# Fitting an antibody Fv to a sigma-70 domain

A binder at this site must cover hydrophobic side chains while accommodating the charged ones beside them, several of which are arginines. The surface is mostly helical and belongs to an RNA polymerase sigma-70 domain-containing protein from Gammaproteobacteria.

Target sequence: MLQDDDIAQSIDQWLSELTEKQPEVVIRRFGLRGHESSTLEDVGLEIGLTRERVRQIQVEGLKRLREILEKNGLSSESLFQ

Starting Fv: VH: QITLKESGPTLVKPTQTLTLTCTFSGFSLLFPFLGVSWIRQPPGKALEWLASILHNGDTYNNPSLKSRLTVTKDTSKNQVVLTMTNMDPVDTATYYCARAFDYGAGAYRLDVWGQGTLVTVSS VL: DIQMTQSPSSLSTSVGDRVTITCRASQGIDEDLAWYQQKPGKAPKLLIYAADVLESGVASRFSGSGSGTDFTFTISSLQPEDVATYFCQQSSGNTWTFGQGTKLEIK

Structure prediction before any mutation:
Amino acid sequence: MLQDDDIAQSIDQWLSELTEKQPEVVIRRFGLRGHESSTLEDVGLEIGLTRERVRQIQVEGLKRLREILEKNGLSSESLFQ
Amino acid sequence: QITLKESGPTLVKPTQTLTLTCTFSGFSLLFPFLGVSWIRQPPGKALEWLASILHNGDTYNNPSLKSRLTVTKDTSKNQVVLTMTNMDPVDTATYYCARAFDYGAGAYRLDVWGQGTLVTVSS
Amino acid sequence: DIQMTQSPSSLSTSVGDRVTITCRASQGIDEDLAWYQQKPGKAPKLLIYAADVLESGVASRFSGSGSGTDFTFTISSLQPEDVATYFCQQSSGNTWTFGQGTKLEIK
């Protein structure tokens, strides 16, 4: 069944619409694209930012992903045709 | 447009089990970052979080009520079900479901709410 | 279990005034705090999340601040449509608790 594959492809496309360090922070915090989930502090150490800066980037990235989700009209009907 | 709607009985007798269904549209629990929460509000009183279920099936229950609460989901039907056992008149409240949206890898906001359903518990 | 204590429990002030409501957590919750507005007979509406991030479509007169245990919600210039009850809510750890609410009225 390919509904999960369609959702994963959509999420990957939405991640590519993020800018600067947002995709890297979101991917590592949530364990996407084969990564293990990492703490704010560990992500900061890996990318050279403070914990607070990583937290801010995470919040902005997730805010942007929500905007993209709502803009694209993604719904249960479109996912389960 | 994202909507959530609570459905179930509006009158329950003491000791009975309440079952409420949250039916939502405009989003899916297949997506990470999402969940659904149940919240109640007795007339004229504060909001009380009851339970949440996340996209991955993890559940969180209010510890003061956790033996009475079960929350489940049916992702393909866009439904979340709350079951609450041994109802008592003090459980009379408006029951809401709301979308939970992750903003910090385990910190959630309730960004869209249903209109709520009043459940009265009386003999 | 994390308890959230709001103050004041009620507040009456004038249009144009600055309004401040506080919320205190019984233990540290970082920035994992949201603020909701509820008008009579209506479901709550999210205003602020992550302590200081304004929800999309919410007026800029609303703001929040704080970290750890002490949090503040501010309306910079009160408008008539802001009459409501305001709740804070934490979602740190395995529990999600609301404050008891602050009822805001206009004199």

Structures and binding changes alike come from computer prediction, not laboratory measurement. Numbering is sequential along each chain and follows no antibody scheme. Binder residues are marked VH or VL, and unmarked residues belong to the target. Each candidate is made from, and compared with, the best design so far, called the parent.

## 1. VH proline 32 to leucine

Changing VH proline 32 to leucine reduces predicted binding. In the parent, this CDR-H1 proline rests against Ile11; with leucine, the Fv cannot be placed reliably on the target. Leucine is also hydrophobic, so the loss may reflect proline's compact shape or its restraint of the backbone.

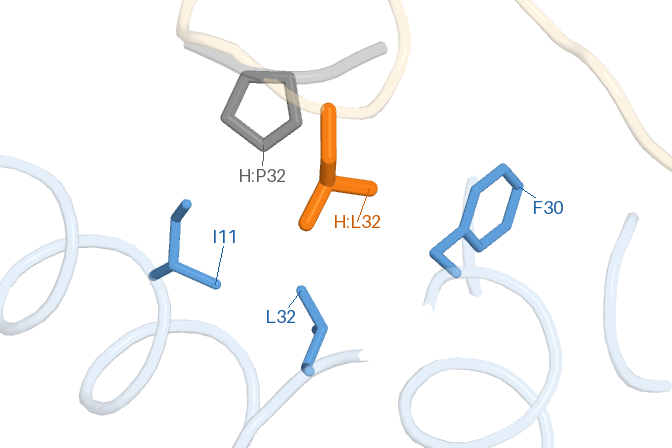
VH proline 32 (gray) to leucine (orange), with target Ile11, Phe30 and Leu32 in blue. These views use one predicted model apiece and draw its polar contacts as dashes; some don't hold up in repeat predictions, and the text doesn't count them.

## 2. VL glutamate 31 to lysine, VL glutamate 55 to glycine

Together, these changes are predicted to impair binding. VL Glu31 in CDR-L1 forms salt bridges with Arg51 and Arg55, despite lying near Glu52, and VL Glu55 in CDR-L2 pairs with Arg66. The candidate has no dependable pose. Losing two acids that face arginines is a plausible cause, though their shares cannot be separated.

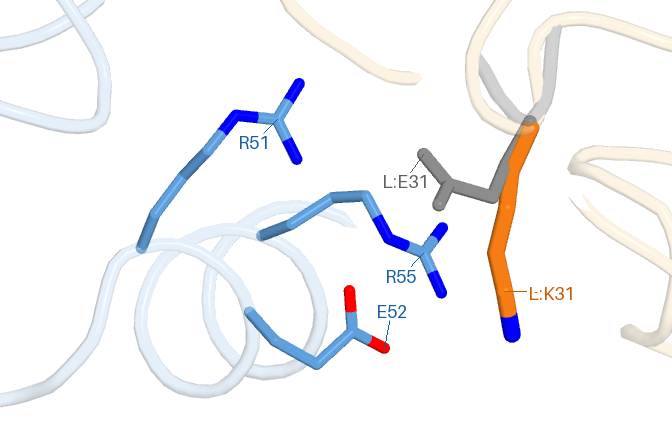
VL glutamate 31 to lysine, overlaid on the parent's pose beside Arg51, Glu52 and Arg55.

## 3. VH glycine 104 to arginine, VH aspartate 111 to leucine

Predicted binding is reduced by this CDR-H3 pair. The parent has a backbone hydrogen bond between VH Gly104 and Arg29, and a salt bridge between VH Asp111 and Arg66. The new contacts are uncertain, but both changes make the loop more positive, which probably suits these arginines poorly.

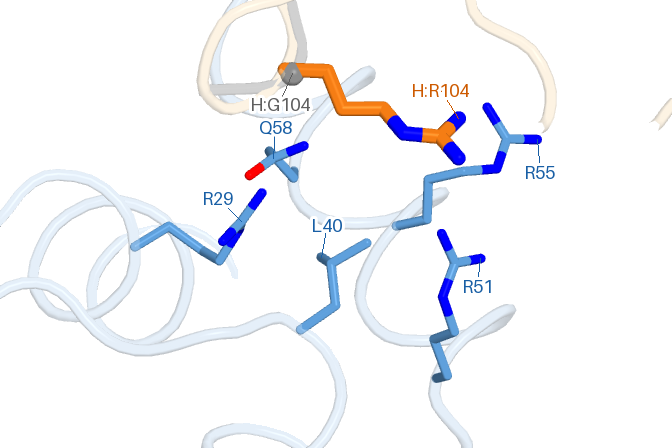
VH glycine 104 to arginine, overlaid on the parent's pose with Arg29, Arg51, Arg55 and Gln58.

## 4. VH glycine 104 to serine, VH alanine 105 to glycine

These adjacent CDR-H3 changes reduce predicted binding. The original residues contact Arg29 and Phe30, respectively, and the candidate finds no convincing placement. Serine narrows the backbone's options at one position while glycine removes a packing methyl group at the next; either could contribute.

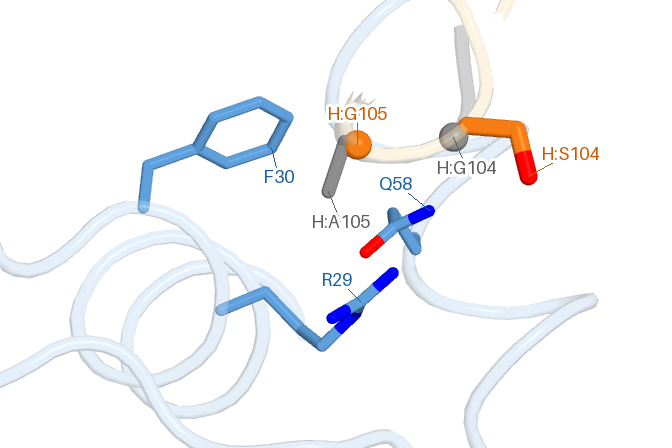
VH glycine 104 to serine and VH alanine 105 to glycine, with Arg29, Phe30 and Gln58.

## 5. VL leucine 54 to glutamate

With glutamate here, predicted binding is essentially unchanged, and the parent is kept. Neither side chain makes steady target contact from this CDR-L2 position. An added acid apparently gains little without a partner in reach.

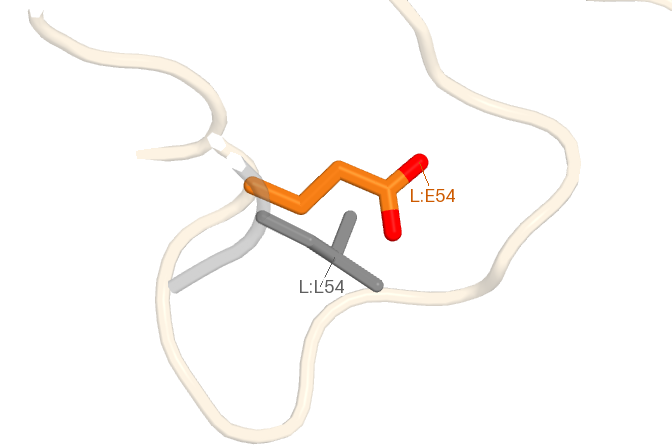
VL leucine 54 to glutamate, with no target residue near enough to draw.

## 6. VL aspartate 30 to lysine

This charge reversal in CDR-L1 is predicted to impair binding. VL Asp30 forms a salt bridge with Arg51, whereas the lysine candidate cannot be positioned with confidence. Attraction has probably given way to repulsion.

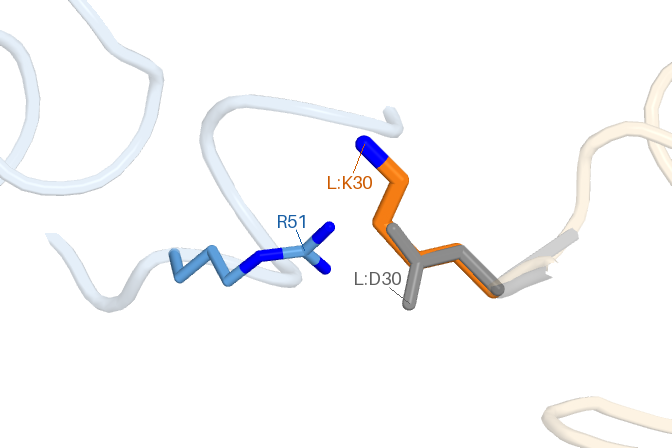
VL aspartate 30 to lysine, overlaid on the parent's pose beside Arg51.

## 7. VH arginine 99 to lysine

Lysine at this CDR-H3 position reduces predicted binding. VH Arg99 pairs with Glu70 while lying near the like-charged Arg66, and the candidate's contacts are unresolved. Since the charge is preserved, arginine's reach or its broader hydrogen-bonding group may matter.

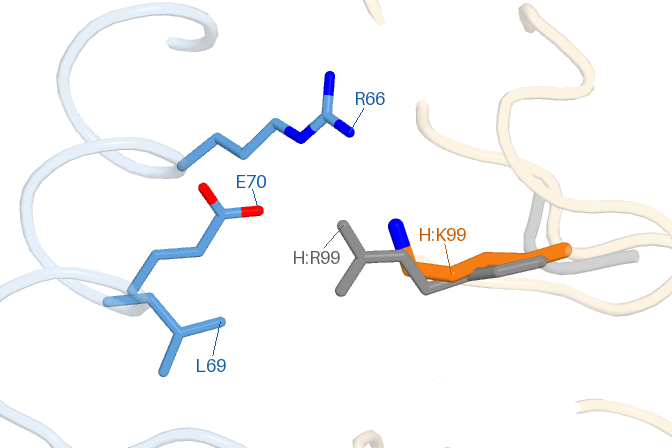
VH arginine 99 to lysine, with Arg66, Leu69 and Glu70.

## 8. VH leucine 30 to phenylalanine

Predicted binding is reduced with phenylalanine. VH Leu30 in CDR-H1 nestles against Ile7 and Phe80, but the candidate yields no trustworthy complex. A large, flat ring may fit this patch less well than a branched chain.

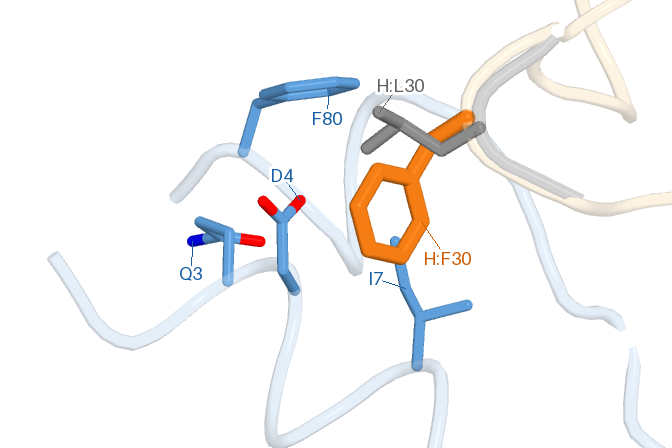
VH leucine 30 to phenylalanine, overlaid on the parent's pose with Gln3, Asp4, Ile7 and Phe80.

## 9. VL alanine 50 to tryptophan

Predicted binding is improved with tryptophan, and this candidate becomes the parent. The CDR-L2 alanine only grazes Arg55 and Val59. Tryptophan lies against Arg55, Gln58 and Val59 and adds a backbone hydrogen bond with Arg55, so its broad ring seems to cover helix surface that a methyl group leaves open.

Elsewhere, VH Ala105 gains contact with Arg29, while VL Asp52 comes close to the like-charged Glu52.

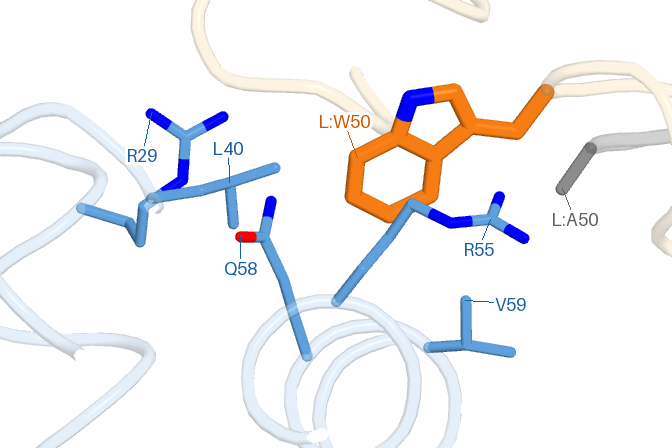
VL alanine 50 to tryptophan, with Arg29, Leu40, Arg55, Gln58 and Val59.

## 10. VH glycine 104 to serine

Made alone on the new parent, this change greatly reduces predicted binding. The glycine has a backbone hydrogen bond with Arg29; with serine, no reliable arrangement emerges. In this sequence, CDR-H3 may depend on glycine's flexibility or small size.

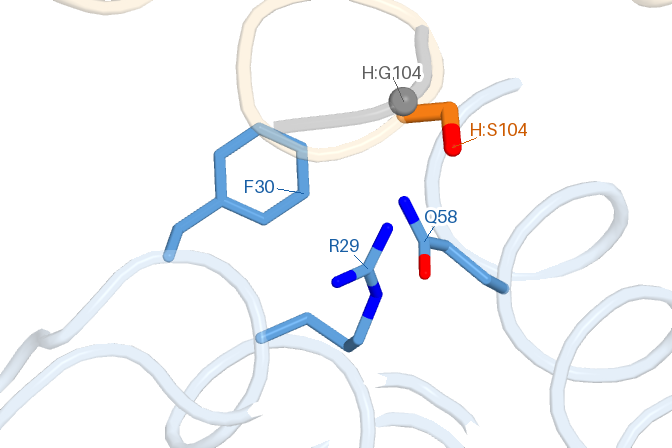
VH glycine 104 to serine, overlaid on the parent's pose with Arg29, Phe30 and Gln58.

## 11. VH phenylalanine 101 to tyrosine

Adding this hydroxyl in CDR-H3 is predicted to impair binding severely. VH Phe101 leans on Arg66, and the tyrosine's placement is uncertain. One possible cause is that the polar group would be buried without a hydrogen-bond partner.

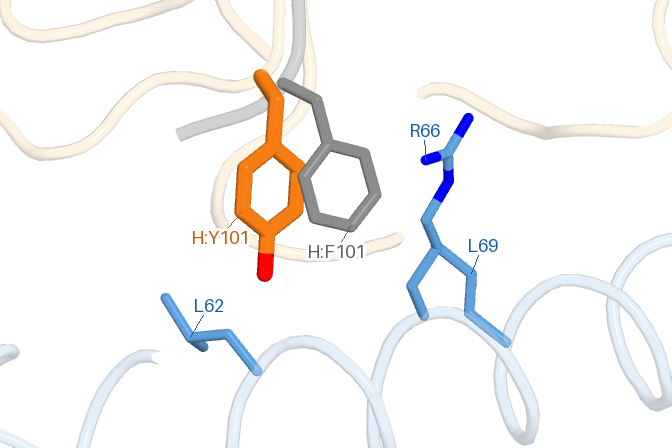
VH phenylalanine 101 to tyrosine, overlaid on the parent's pose with Leu62, Arg66 and Leu69.

## 12. VH glycine 35 to alanine

Alanine at this CDR-H1 position sharply reduces predicted binding. The glycine has no steady target contact and the candidate has no dependable pose, so contacts do not explain the result. An indirect effect on loop shape is possible.

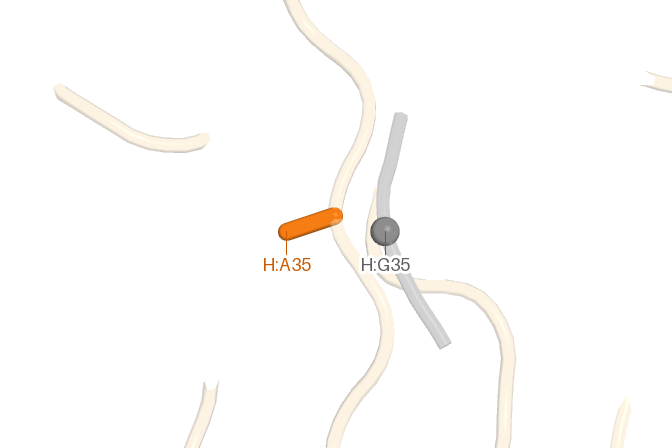
VH glycine 35 to alanine, with no target residue close enough to show.

## 13. VH aspartate 102 to tryptophan

Predicted binding is much reduced by this CDR-H3 change. VH Asp102 sits against Phe30, while the tryptophan candidate cannot be confidently placed. Although an aromatic partner might suit Phe30 chemically, tryptophan may be too bulky, or the aspartate may help shape the loop.

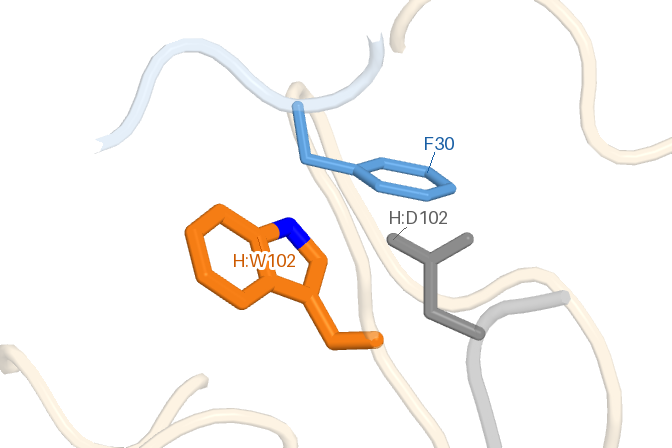
VH aspartate 102 to tryptophan, beside Phe30.

## 14. VH glycine 35 to alanine, VH glycine 104 to serine

The combination leaves predicted binding about the same, and the parent stays. VH Ala35, like the glycine, makes no steady contact. VH Ser104 brushes Arg29, Phe30 and Gln58 without the former hydrogen bond. The pose shifts, and VL Glu31 stops resting on Arg55.

Each change alone is predicted to be very damaging, so their effects do not simply add. The contacts do not explain the compensation.

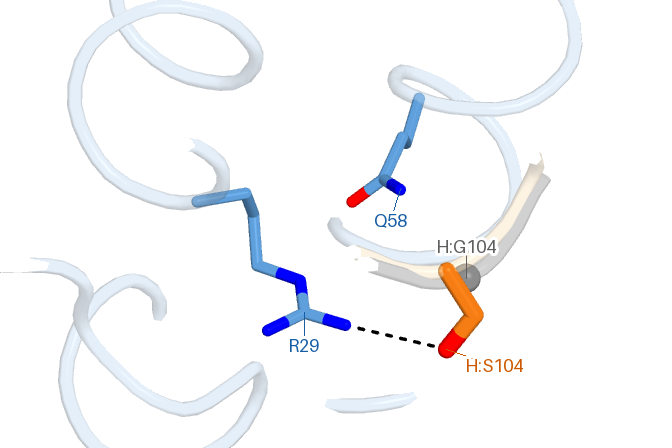
VH glycine 104 to serine, with Arg29 and Gln58.

## 15. VL glutamate 55 to tryptophan

This CDR-L2 change is predicted to impair binding heavily. VL Glu55 forms a salt bridge with Arg66, which a neutral ring cannot replace, and the candidate lacks a credible pose. As in candidates 2 and 3, losing an acidic partner of Arg66 may contribute, as may the added bulk here.

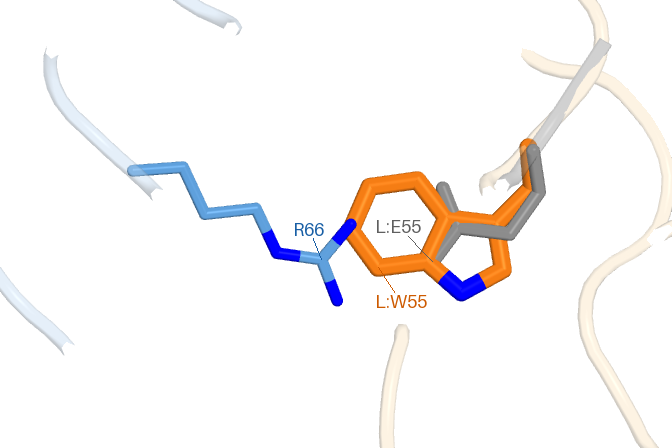
VL glutamate 55 to tryptophan, overlaid on the parent's pose beside Arg66.

## 16. VH phenylalanine 31 to tryptophan, VL aspartate 30 to tryptophan

With both tryptophans, predicted binding is greatly reduced. In this parent, VH Phe31 in CDR-H1 lies against Trp14, Leu69 and Ser76, while VL Asp30 in CDR-L1 only skims Arg51. The new contacts are unclear. Crowding near Trp14 and lost negative charge are both plausible, and neither change is isolated.

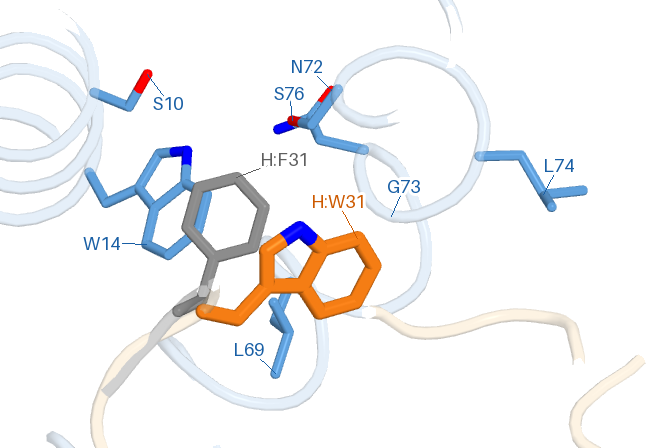
VH phenylalanine 31 to tryptophan, overlaid on the parent's pose with Trp14, Leu69, Leu74 and Ser76.

## 17. VH glycine 104 to serine, VH arginine 109 to serine

With both serines in CDR-H3, predicted binding is greatly improved, and this candidate becomes the parent. VH Ser104 keeps the backbone hydrogen bond with Arg29. VH Arg109 places a positive charge near Arg66, whereas its replacement makes no steady target contact.

Packing also spreads: VH Phe31 reaches Leu74, VH Phe101 reaches Leu62 and VL Trp50 reaches Leu40, although VL Glu31 no longer lies against Arg55.

Candidate 10 differs only in retaining VH Arg109, so replacing that arginine helps when VH Ser104 is present, perhaps by relieving repulsion. Its effect alone is untested.

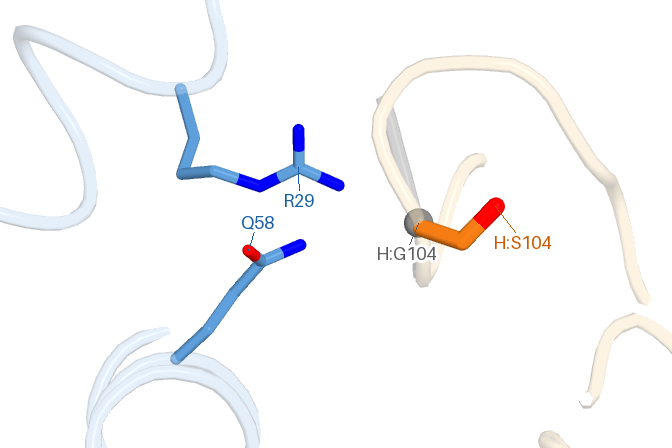
VH glycine 104 to serine, beside Arg29 and Gln58.

## 18. VH phenylalanine 27 to methionine, VH serine 104 to leucine

This pair sharply reduces predicted binding. In CDR-H1, the methionine exchanges glancing contacts with Leu74 and Ser75 for equally light ones with Ser75 and Glu77. VH Leu104 loses the hydrogen bond with Arg29 and merely brushes that residue, Phe30 and Gln58.

VH Asp111 gains packing against Arg66, but VH Ser28 loses both its backbone hydrogen bond with Leu74 and its contact with Ser75, and VH Leu30 leaves Leu79. Both loops appear less well seated, though neither change can be singled out.

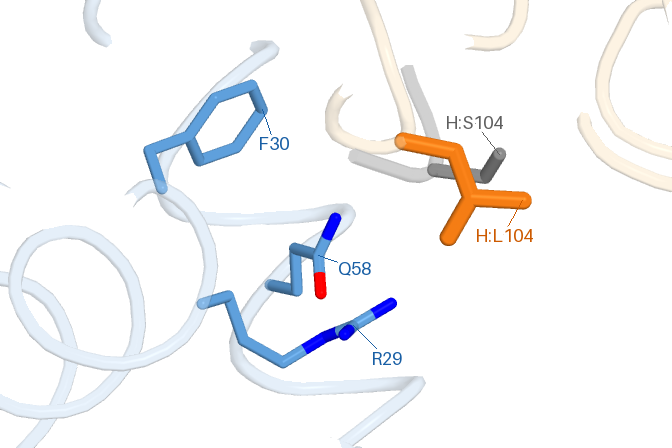
VH serine 104 to leucine, with Arg29, Phe30 and Gln58.

## The resulting design

Candidate 17 is the best overall, carrying VL alanine 50 to tryptophan, VH glycine 104 to serine and VH arginine 109 to serine. Its predicted binding is greatly improved over the start, with moderate confidence in the modelled interface.

Final Fv: VH: QITLKESGPTLVKPTQTLTLTCTFSGFSLLFPFLGVSWIRQPPGKALEWLASILHNGDTYNNPSLKSRLTVTKDTSKNQVVLTMTNMDPVDTATYYCARAFDYSAGAYSLDVWGQGTLVTVSS VL: DIQMTQSPSSLSTSVGDRVTITCRASQGIDEDLAWYQQKPGKAPKLLIYWADVLESGVASRFSGSGSGTDFTFTISSLQPEDVATYFCQQSSGNTWTFGQGTKLEIK

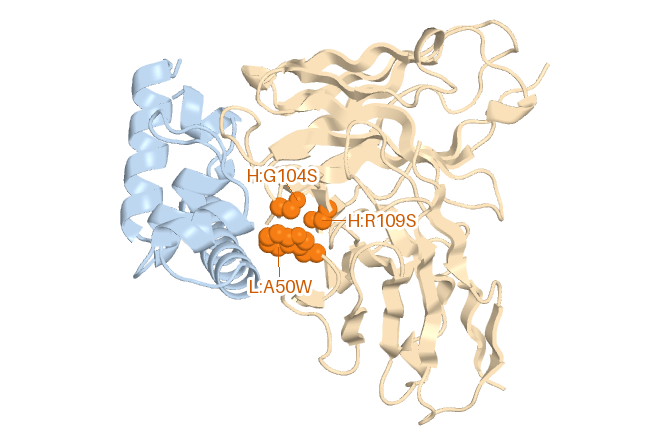
The final complex, with the target pale blue, the binder pale orange and side chains that differ from the start as orange spheres.

## What this target wants from a binder

The predictions favor closely fitted hydrophobic side chains in CDR-H1: VH Leu30 against Ile7, Leu79 and Phe80; VH Phe31 against Trp14 and Leu74; VH Pro32 against Ile11; and VH Phe33 against Phe30, Leu62 and Leu65. Two more aromatics extend this cover, VH Phe101 over Leu62 and Arg66, and VL Trp50 across Leu40, Arg55, Gln58 and Val59.

They also favor acids facing the target's arginines. VH Asp111 and VL Glu55 pair with Arg66, VL Glu31 with Arg51, and VL Asp52 with Arg55. Near Arg66, neutral VH Ser109 is preferred to arginine, at least alongside VH Ser104, although VH Arg99 fares better than lysine.

Beside Arg29 and Phe30, small residues are favored at VH 102, 104 and 105, with the choice of glycine or serine at VH 104 depending on the rest of the chain.

The predictions argue against removing or reversing paired acids, adding bulk at VH 102 or 104, and enlarging side chains that already pack well. Extra size pays at VL 50, where a small residue scarcely reaches the helix.